Biochemist: A tyrosine at the end of a strand sits in the middle of this site, touched by the antibody's third heavy-chain loop, CDR-H3. The target is a DUF3081 domain-containing protein from Colwelliaceae, and the binder is an Fv.

Target: MSTINISHYLYVFNHLLDKGVNREGKRHCGELSVWHDMDGYTCYIGYKDLTMSLYFHNRFAYDYQDESTLKAFMLLIDNTFKKLSVR

Starting Fv: VH: QVQLVQSGGGLVQPGGSLRVSCAASGFSIFRYMMDWVRQAPGKGFEWVGRSKNKSSTWTTEYAASVRGRFTISRHTSEDLLYLELNTVKTEDTAVYFCARNRKYRQNDDGVLELYKIWGQGTMVTVSS VL: DIQMTQSPSSVSASVGDRVIITCRASQGIRSAVAWYQQKPGRAPRLLIYDASTLQSGVPSRFSGRGSGTEFTLTINSLQPEDFATYYCQQSTGGQITFGGGTKVEIK

Modelled complex:
């Protein structure tokens, strides 16, 4: 199982929270959506039927259906991060 | 409005055969791993088997207790799931549930499989 | 196979009581446990997964704890709708096994 770089995920999360289109209490950009709990302690990234949770201390979890969806999500985040971090 | 609606079941003699059906409503089973789980009267649950999704090439898996006797299949439309019980024994008497499998993974690579959506259950009684 | 041993098998309780149900795994399963509620004649309902994570729509009086081999489900201030049978479940190694159940009955 590959270890992810959680700082890339948080970077994408914060960008989408700032720039995404507000729909149904979530911020949307393309197939990604982001939201957080009332306290802001847990951040969520949604992709199709997958939800990623980002917790304190670099902990995270996925709630999903299919391994192919998880792989596609990870690739999409990585590509989005690369786009956003280009000077 | 996502639901699983079951049909079939009933009384069958030892050695006989029976089919239980599970119909998806509000979603297509095409993309989902679908499981069968049974509950003998007054007892807990036993996993029976599963039909894997498209990304796993539609393969099936069975508990050792039923392997070779039970068959899980999907309808060509992939919104119907079947459990065929063959060469049944009295210990196969149970309520049979279909359920949509769901995965949860945490950063330590543990994968939990769990069931958020269940059919209503179908009673199968094996008795002479 | 990983066996899940659940205790007690039944408990008599009154509305407002605190109920604690224990599940023990025969091997370490980290936090990979789920809890279900089942009422007579009904399908189970997922309550808690990953030991302590509350499923959406489940009242906060339900909580879960544990890791490794010992896990608990707690119902704080039991309500009339909580009289049911509760099951733990694990799926480590691709194998799915359930506890034997704990029936919570009205006293």
């Amino acid at each position: 199982m590959s270890t992810i770089n959680i700082s890339h995920y948080l970077y994408v999360f914060n960008h989408l929270l700032d720039k995404g289109v507000n729909r149904e209490g979530k911020r949307h950009c393309g197939e990604l959506s982001v939201w957080h709990d009332m306290d802001g302690y847990t951040c969520y990234i949604g992709y199709k039927d997958l939800t990623m949770s980002l917790y304190f201390h670099n902990r995270f979890a996925y709630d999903y259906q299919d391994e192919s969806t998880l792989k596609a999500f990870m690739l999409l985040i990585d590509n989005t991060f690369k786009k956003l971090s280009v000077r | 409005q996502v639901q699983l609606v079951q049909s079939g079941g009933g009384l069958v003699q030892p050695g006989g055969s029976l089919r239980v059906s599970c119909a998806a409503s509000g979603f297509s089973i095409f993309r989902y791993m679908m499981d069968w789980v049974r509950q003998a009267p007054g007892k807990g649950f036993e996993w029976v088997g599963r039909s894997k999704n498209k990304s796993s090439t539609w393969t099936t898996e069975y508990a050792a207790s039923v392997r070779g006797r039970f068959t899980i299949s999907r309808h060509t439309s992939e919104d119907l799931l079947y459990l065929e019980l063959n060469t049944v024994k009295t210990e196969d008497t149970a309520v049979y549930f279909c359920a949509r499998n769901r995965k949860y993974r945490q950063n330590d690579d543990g994968v939990l499989e769990l069931y958020k959506i269940w059919g209503q259950g179908t009673m199968v009684t094996v008795s002479s | 196979d990983i066996q899940m041993t659940q205790s007690p098998s039944s408990v008599s309780a009154s509305v407002g009581d605190r109920v604690i149900i224990t599940c023990r795994a025969s091997q370490g399963i980290r936090s990979a446990v789920a809890w279900y509620q089942q009422k007579p004649g009904r399908a189970p309902r997922l309550l808690i997964y990953d030991a302590s994570t509350l499923q959406s729509g489940v009242p906060s009086r339900f909580s879960g704890r544990g890791s490794g081999t010992e896990f608990t489900l707690t119902i704080n201030s039991l309500q009339p709708e909580d009289f049911a049978t509760y099951y733990c479940q694990q799926s480590t190694g691709g194998q799915i096994t359930f506890g034997g159940g704990t029936k919570v009955e009205i006293k």

Structural biologist: All structures and binding effects here are computed, and none is measured. Numbering runs sequentially along each chain, and antibody residues are marked VH or VL.

Biochemist: What comes of VH Arg102 to Trp with VH Lys103 to Arg? The original arginine salt-bridges target Asp63 and hydrogen-bonds to the backbone of Asp49, Asp63 and Tyr64. The lysine packs against that tyrosine, and their backbones pair.

Structural biologist: The variant ranks far worse, with no reliable binding pose. Losing a positive charge beside Asp63 is a plausible cause, though neither mutation is isolated.

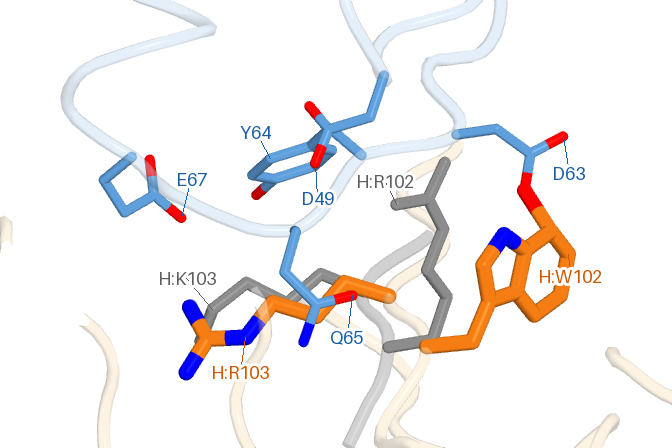
VH Arg102 to Trp and Lys103 to Arg, with old side chains gray, new ones orange, and target residues including Asp49, Asp63 and Tyr64 blue. Here and below, any dashes link polar atoms that lie close in one sampled model; the text follows the consensus of the predictions, so the two can differ.

Biochemist: And VH Arg102 to Lys with VH Arg105 to Trp? The latter arginine touches target Met1, pairs backbones with Tyr62, hydrogen-bonds to Tyr64 and salt-bridges Glu67.

Structural biologist: This is predicted to destabilize the complex greatly, and the docking is uncertain. Lysine keeps the charge, so arginine's hydrogen-bonding shape may matter, or tryptophan may fit poorly.

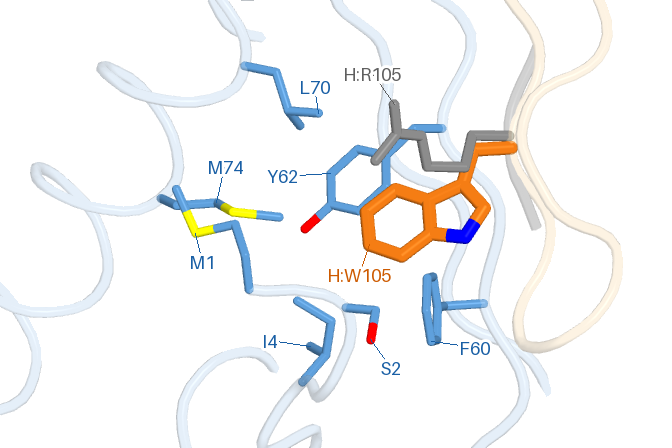
VH Arg105 to Trp, with target Met1, Phe60 and Tyr62.

Biochemist: What about VH Arg105 to Glu with VH Val111 to Ile? The valine only grazes target Tyr64.

Structural biologist: It ranks worse. Glutamate keeps the bonds to target Tyr62 and Tyr64 but loses the Tyr62 packing and Glu67 salt bridge, while isoleucine stays peripheral. An acid near Glu67 probably meets repulsion.

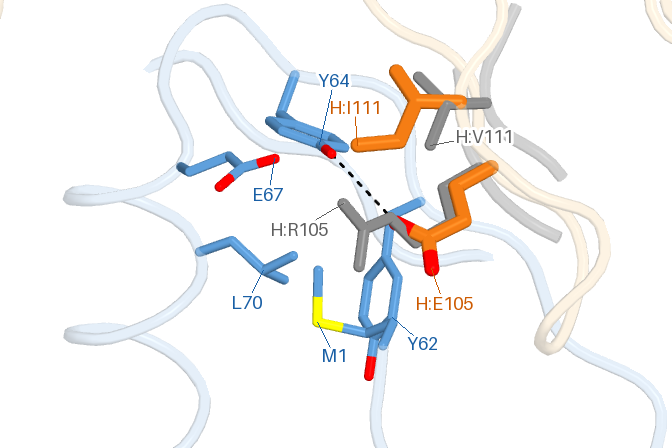
VH Arg105 to Glu and Val111 to Ile, with target Tyr62, Tyr64 and Glu67.

Biochemist: Take VH Gln106 to Tyr with VH Asn107 to Gly. The glutamine brushes target Phe60 and Ala61; the asparagine rests against Phe60 and pairs with its backbone.

Structural biologist: The pair is predicted to stabilize the complex and enters the parent sequence, on which subsequent variants build. Tyrosine lies against target Tyr55 and Arg59, hydrogen-bonding to the latter, and glycine keeps the backbone bond. The added contact may outweigh the loss of VH Arg105's salt bridge.

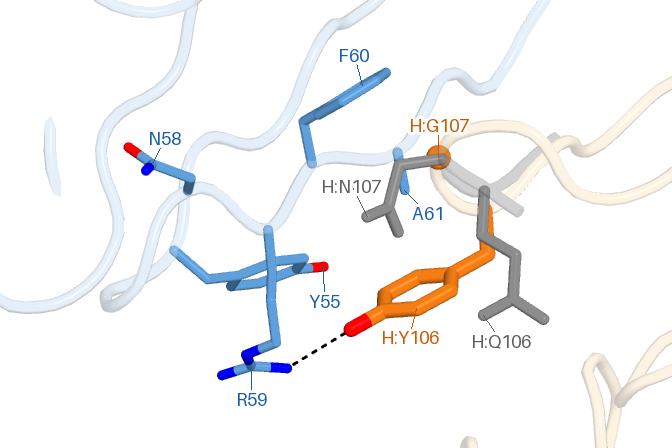
VH Gln106 to Tyr and Asn107 to Gly, with target Tyr55, Arg59 and Phe60.

Biochemist: How does VH Arg105 to Val fare with VL Gln95 to Leu? The arginine now contacts target Met1 and Tyr62; the glutamine has no consistent partner.

Structural biologist: It ranks far worse, without a dependable pose. Valine may be too short to replace arginine's packing.

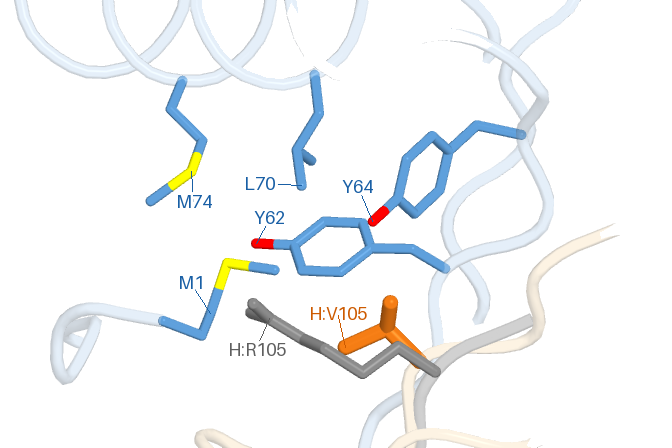
VH Arg105 to Val, with target Met1, Tyr62 and Tyr64.

Biochemist: Suppose VH Arg105 to Ser comes with VH Ser55 to His and VH Gly107 to Leu. The original serine hydrogen-bonds to target Asp66, the glycine to Phe60.

Structural biologist: Strong destabilization is predicted. No convincing pose emerges, perhaps because separate attachment points are disturbed together.

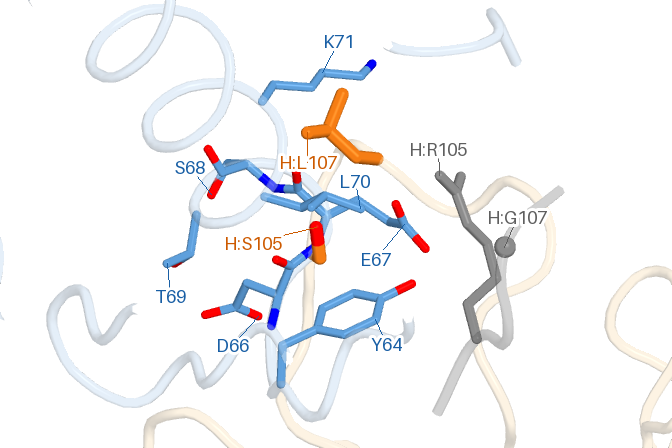
VH Arg105 to Ser and Gly107 to Leu, laid onto the earlier design's pose, with target Tyr64, Asp66 and Glu67.

Biochemist: And VH Met33 to Ser, Tyr104 to Gln and Arg105 to Val? Besides the arginine's contacts, the methionine skims target Gln65 and the tyrosine covers Ala61.

Structural biologist: This ranks far worse too, and cannot be placed reliably. Shorter CDR-H3 side chains may give up packing along the target strand.

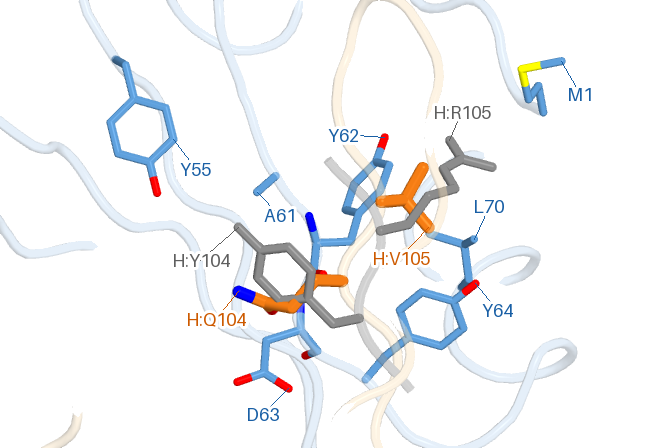
VH Tyr104 to Gln and Arg105 to Val, with target Ala61, Tyr62 and Asp63.

Biochemist: What of VH Met33 to Val, beside target Gln65, with VH Asn53 to Ser? The asparagine hydrogen-bonds to target Asp66.

Structural biologist: The variant ranks better and becomes the parent sequence. Valine packs against Gln65, serine keeps the Asp66 bond, and VH Lys103 gains a bond to Gln65's backbone. The smaller residues may let this target loop settle closer.

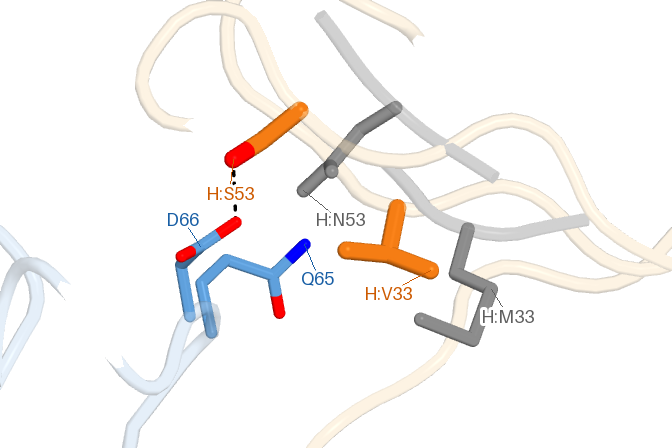
VH Met33 to Val and Asn53 to Ser, with target Gln65 and Asp66.

Biochemist: Consider VH Lys103 to Phe with VH Arg105 to Glu. The lysine holds target Tyr64 and Gln65, the arginine Tyr62.

Structural biologist: Together they are predicted to destabilize the complex greatly. Both keep their backbone pairing and phenylalanine packs against Tyr64 and Gln65, but the lysine's Gln65 bond goes, as does one from VH Ser56 to target Asp66. Removing positive charges beside an acidic surface is probably costly.

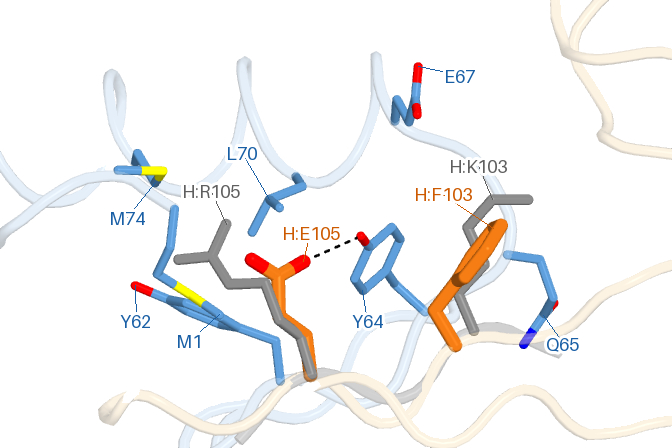
VH Lys103 to Phe and Arg105 to Glu, with target Tyr62, Tyr64 and Gln65.

Biochemist: What if VH Lys103 to Phe comes with VH Arg31 to Asp and Tyr106 to Asn? That arginine lightly touches target Asp49 and Gln65; the tyrosine sits against Tyr55 and Arg59.

Structural biologist: This ranks better and is carried forward. Phenylalanine spreads over target Tyr64 through Glu67, and the aspartate's backbone bonds to Gln65, although asparagine gives up the tyrosine's contacts. Target Asp49 gains a hydrogen bond from VH Tyr32 and a salt bridge from VH Arg102. The ring's broad face may help when VH Arg105 remains, but the credit cannot be divided.

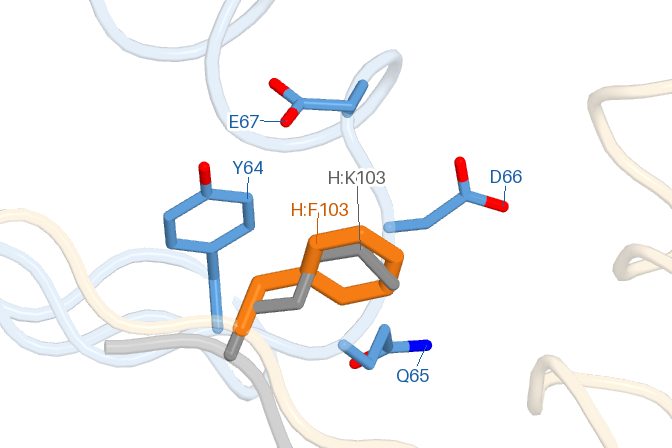
VH Lys103 to Phe, with target Tyr64, Gln65, Asp66 and Glu67.

Biochemist: How about VH Phe30 to Asn with VH Arg105 to Glu? The phenylalanine has no persistent contact. The arginine now engages target Met1, Tyr62 and Tyr64 and again salt-bridges Glu67.

Structural biologist: It ranks worse. Asparagine finds no partner, glutamate loses Met1 and the salt bridge, and VH Phe103 leaves Glu67, consistent with charge repulsion.

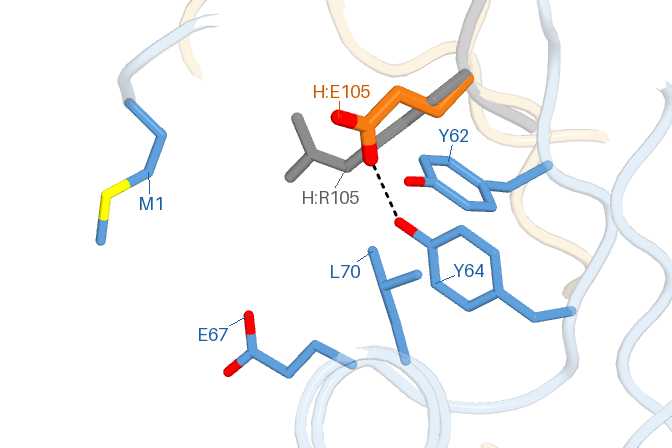
VH Arg105 to Glu, with target Met1, Tyr62 and Glu67.

Biochemist: And VH Ser53 to Arg with VH Phe103 to Ile? The serine bonds to target Asp66, within the stretch the ring covers.

Structural biologist: The prediction is a large destabilization. Arginine makes no lasting contact, isoleucine reaches only target Tyr64, and neighbouring bonds to Asp49, Gln65 and Asp66 disappear. Arginine may be too bulky here, and isoleucine may cover too little.

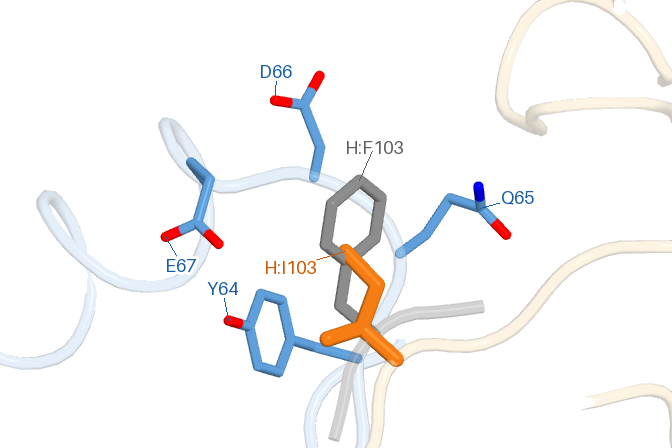
VH Phe103 to Ile, with target Tyr64 through Glu67.

Biochemist: What about VH Ser53 to Pro, at that same contact, with VH Lys116 to Arg? The lysine salt-bridges target Asp63.

Structural biologist: It ranks about the same, so the parent sequence stays. Arginine preserves the bridge, and proline's packing against target Asp66 may offset the missing hydrogen bond.

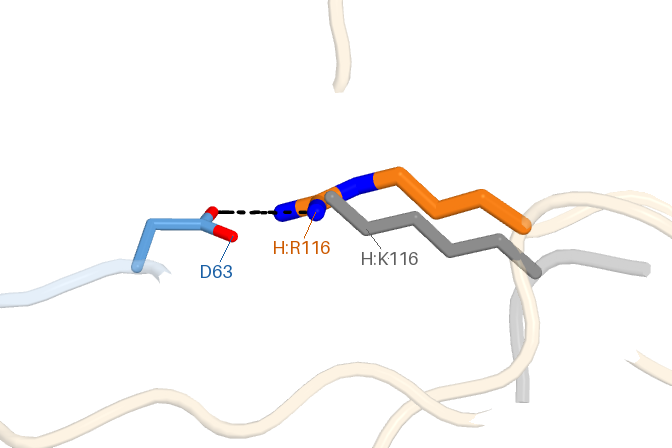
VH Lys116 to Arg, with target Asp63.

Biochemist: Take VH Gly107 to Pro with VH Val111 to Ile. The glycine pairs backbones with target Phe60; the valine grazes Tyr64 and Glu67.

Structural biologist: That variant ranks far worse. Isoleucine remains marginal, while proline touches Phe60 without the backbone bond. Proline lacks an amide hydrogen and restricts the backbone, which likely disrupts the pairing.

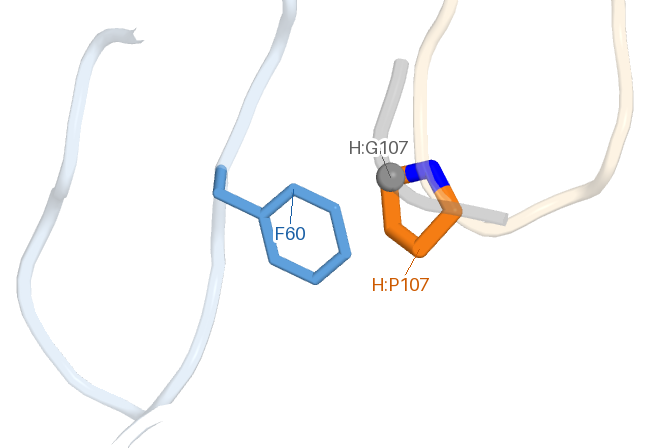
VH Gly107 to Pro, with target Phe60.

Biochemist: How does VH Arg105 to Glu do with VL Ile96 to Val? The arginine bridges to target Glu67; the isoleucine has no regular target contact.

Structural biologist: It is predicted to destabilize the complex greatly. The salt bridge and target Met1 contact vanish, and valine stays uninvolved. Repulsion is again plausible, but the contacts don't explain the steeper drop than with VH Phe30 to Asn.

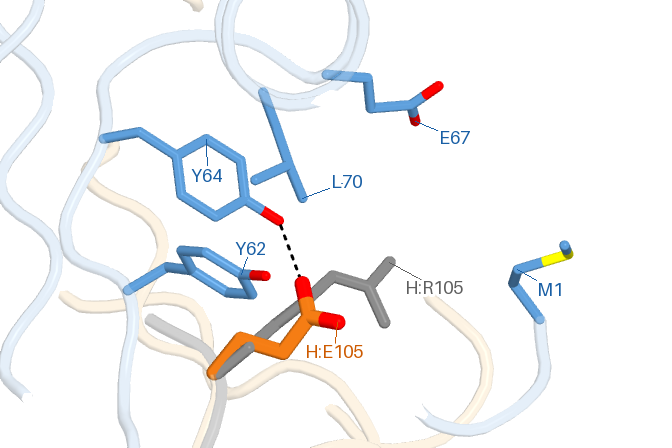
VH Arg105 to Glu, with target Tyr62, Tyr64 and Glu67.

Biochemist: And VH Asp31 to Glu with VH Ser53 to Gly? The originals hydrogen-bond to target Gln65 and Asp66, respectively.

Structural biologist: The ranking is essentially unchanged, and the parent sequence is kept. Both bonds give way to glancing contact, suggesting neither is essential.

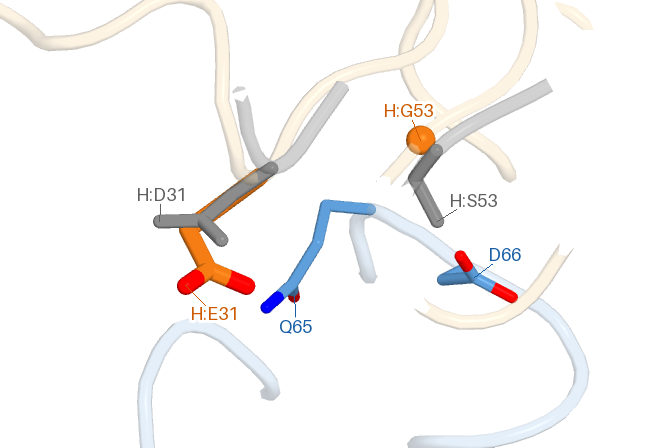
VH Asp31 to Glu and Ser53 to Gly, with target Gln65 and Asp66.

Biochemist: Which design is best overall?

Structural biologist: The one with VH Asp31, Val33, Ser53, Phe103, Asn106 and Gly107, and VL unchanged. It ranks far better than the start, and its interface is confidently predicted.

Its sequence: VH: QVQLVQSGGGLVQPGGSLRVSCAASGFSIFDYVMDWVRQAPGKGFEWVGRSKSKSSTWTTEYAASVRGRFTISRHTSEDLLYLELNTVKTEDTAVYFCARNRFYRNGDDGVLELYKIWGQGTMVTVSS VL: DIQMTQSPSSVSASVGDRVIITCRASQGIRSAVAWYQQKPGRAPRLLIYDASTLQSGVPSRFSGRGSGTEFTLTINSLQPEDFATYYCQQSTGGQITFGGGTKVEIK

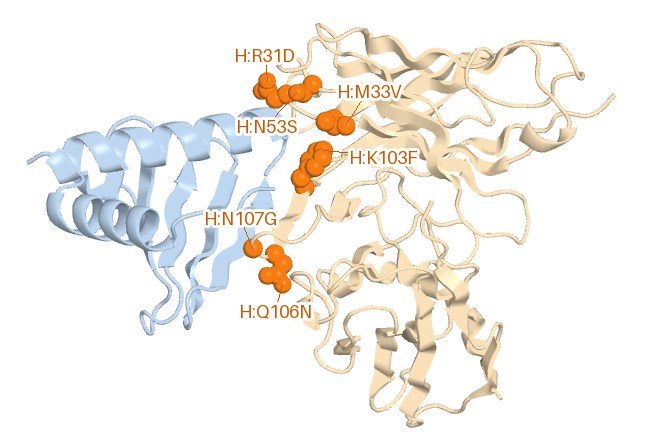
The whole final complex, target pale blue and binder pale orange, with side chains that differ from the start as orange spheres.

Biochemist: What does this target want from a binder?

Structural biologist: The predictions favor a CDR-H3 whose backbone pairs with the target strand: VH positions 103, 105 and 107 against Tyr64, Tyr62 and Phe60. Positive side chains match the target's acids, with VH Arg102 at Asp49 and Asp63, VH Arg105 at Glu67, and lysine or arginine at VH 116 beside Asp63. They also favor phenylalanine at VH 103, glycine at VH 107, valine at VH 33 and a compact residue at VH 53, with VH Ser55 bonding to target Asp66.

Because mutations come in groups, each preference is an inference. With that caution, the predictions argue against replacing either CDR-H3 interface arginine, and against an acid at VH 105, a long side chain at VH 53 or proline at VH 107.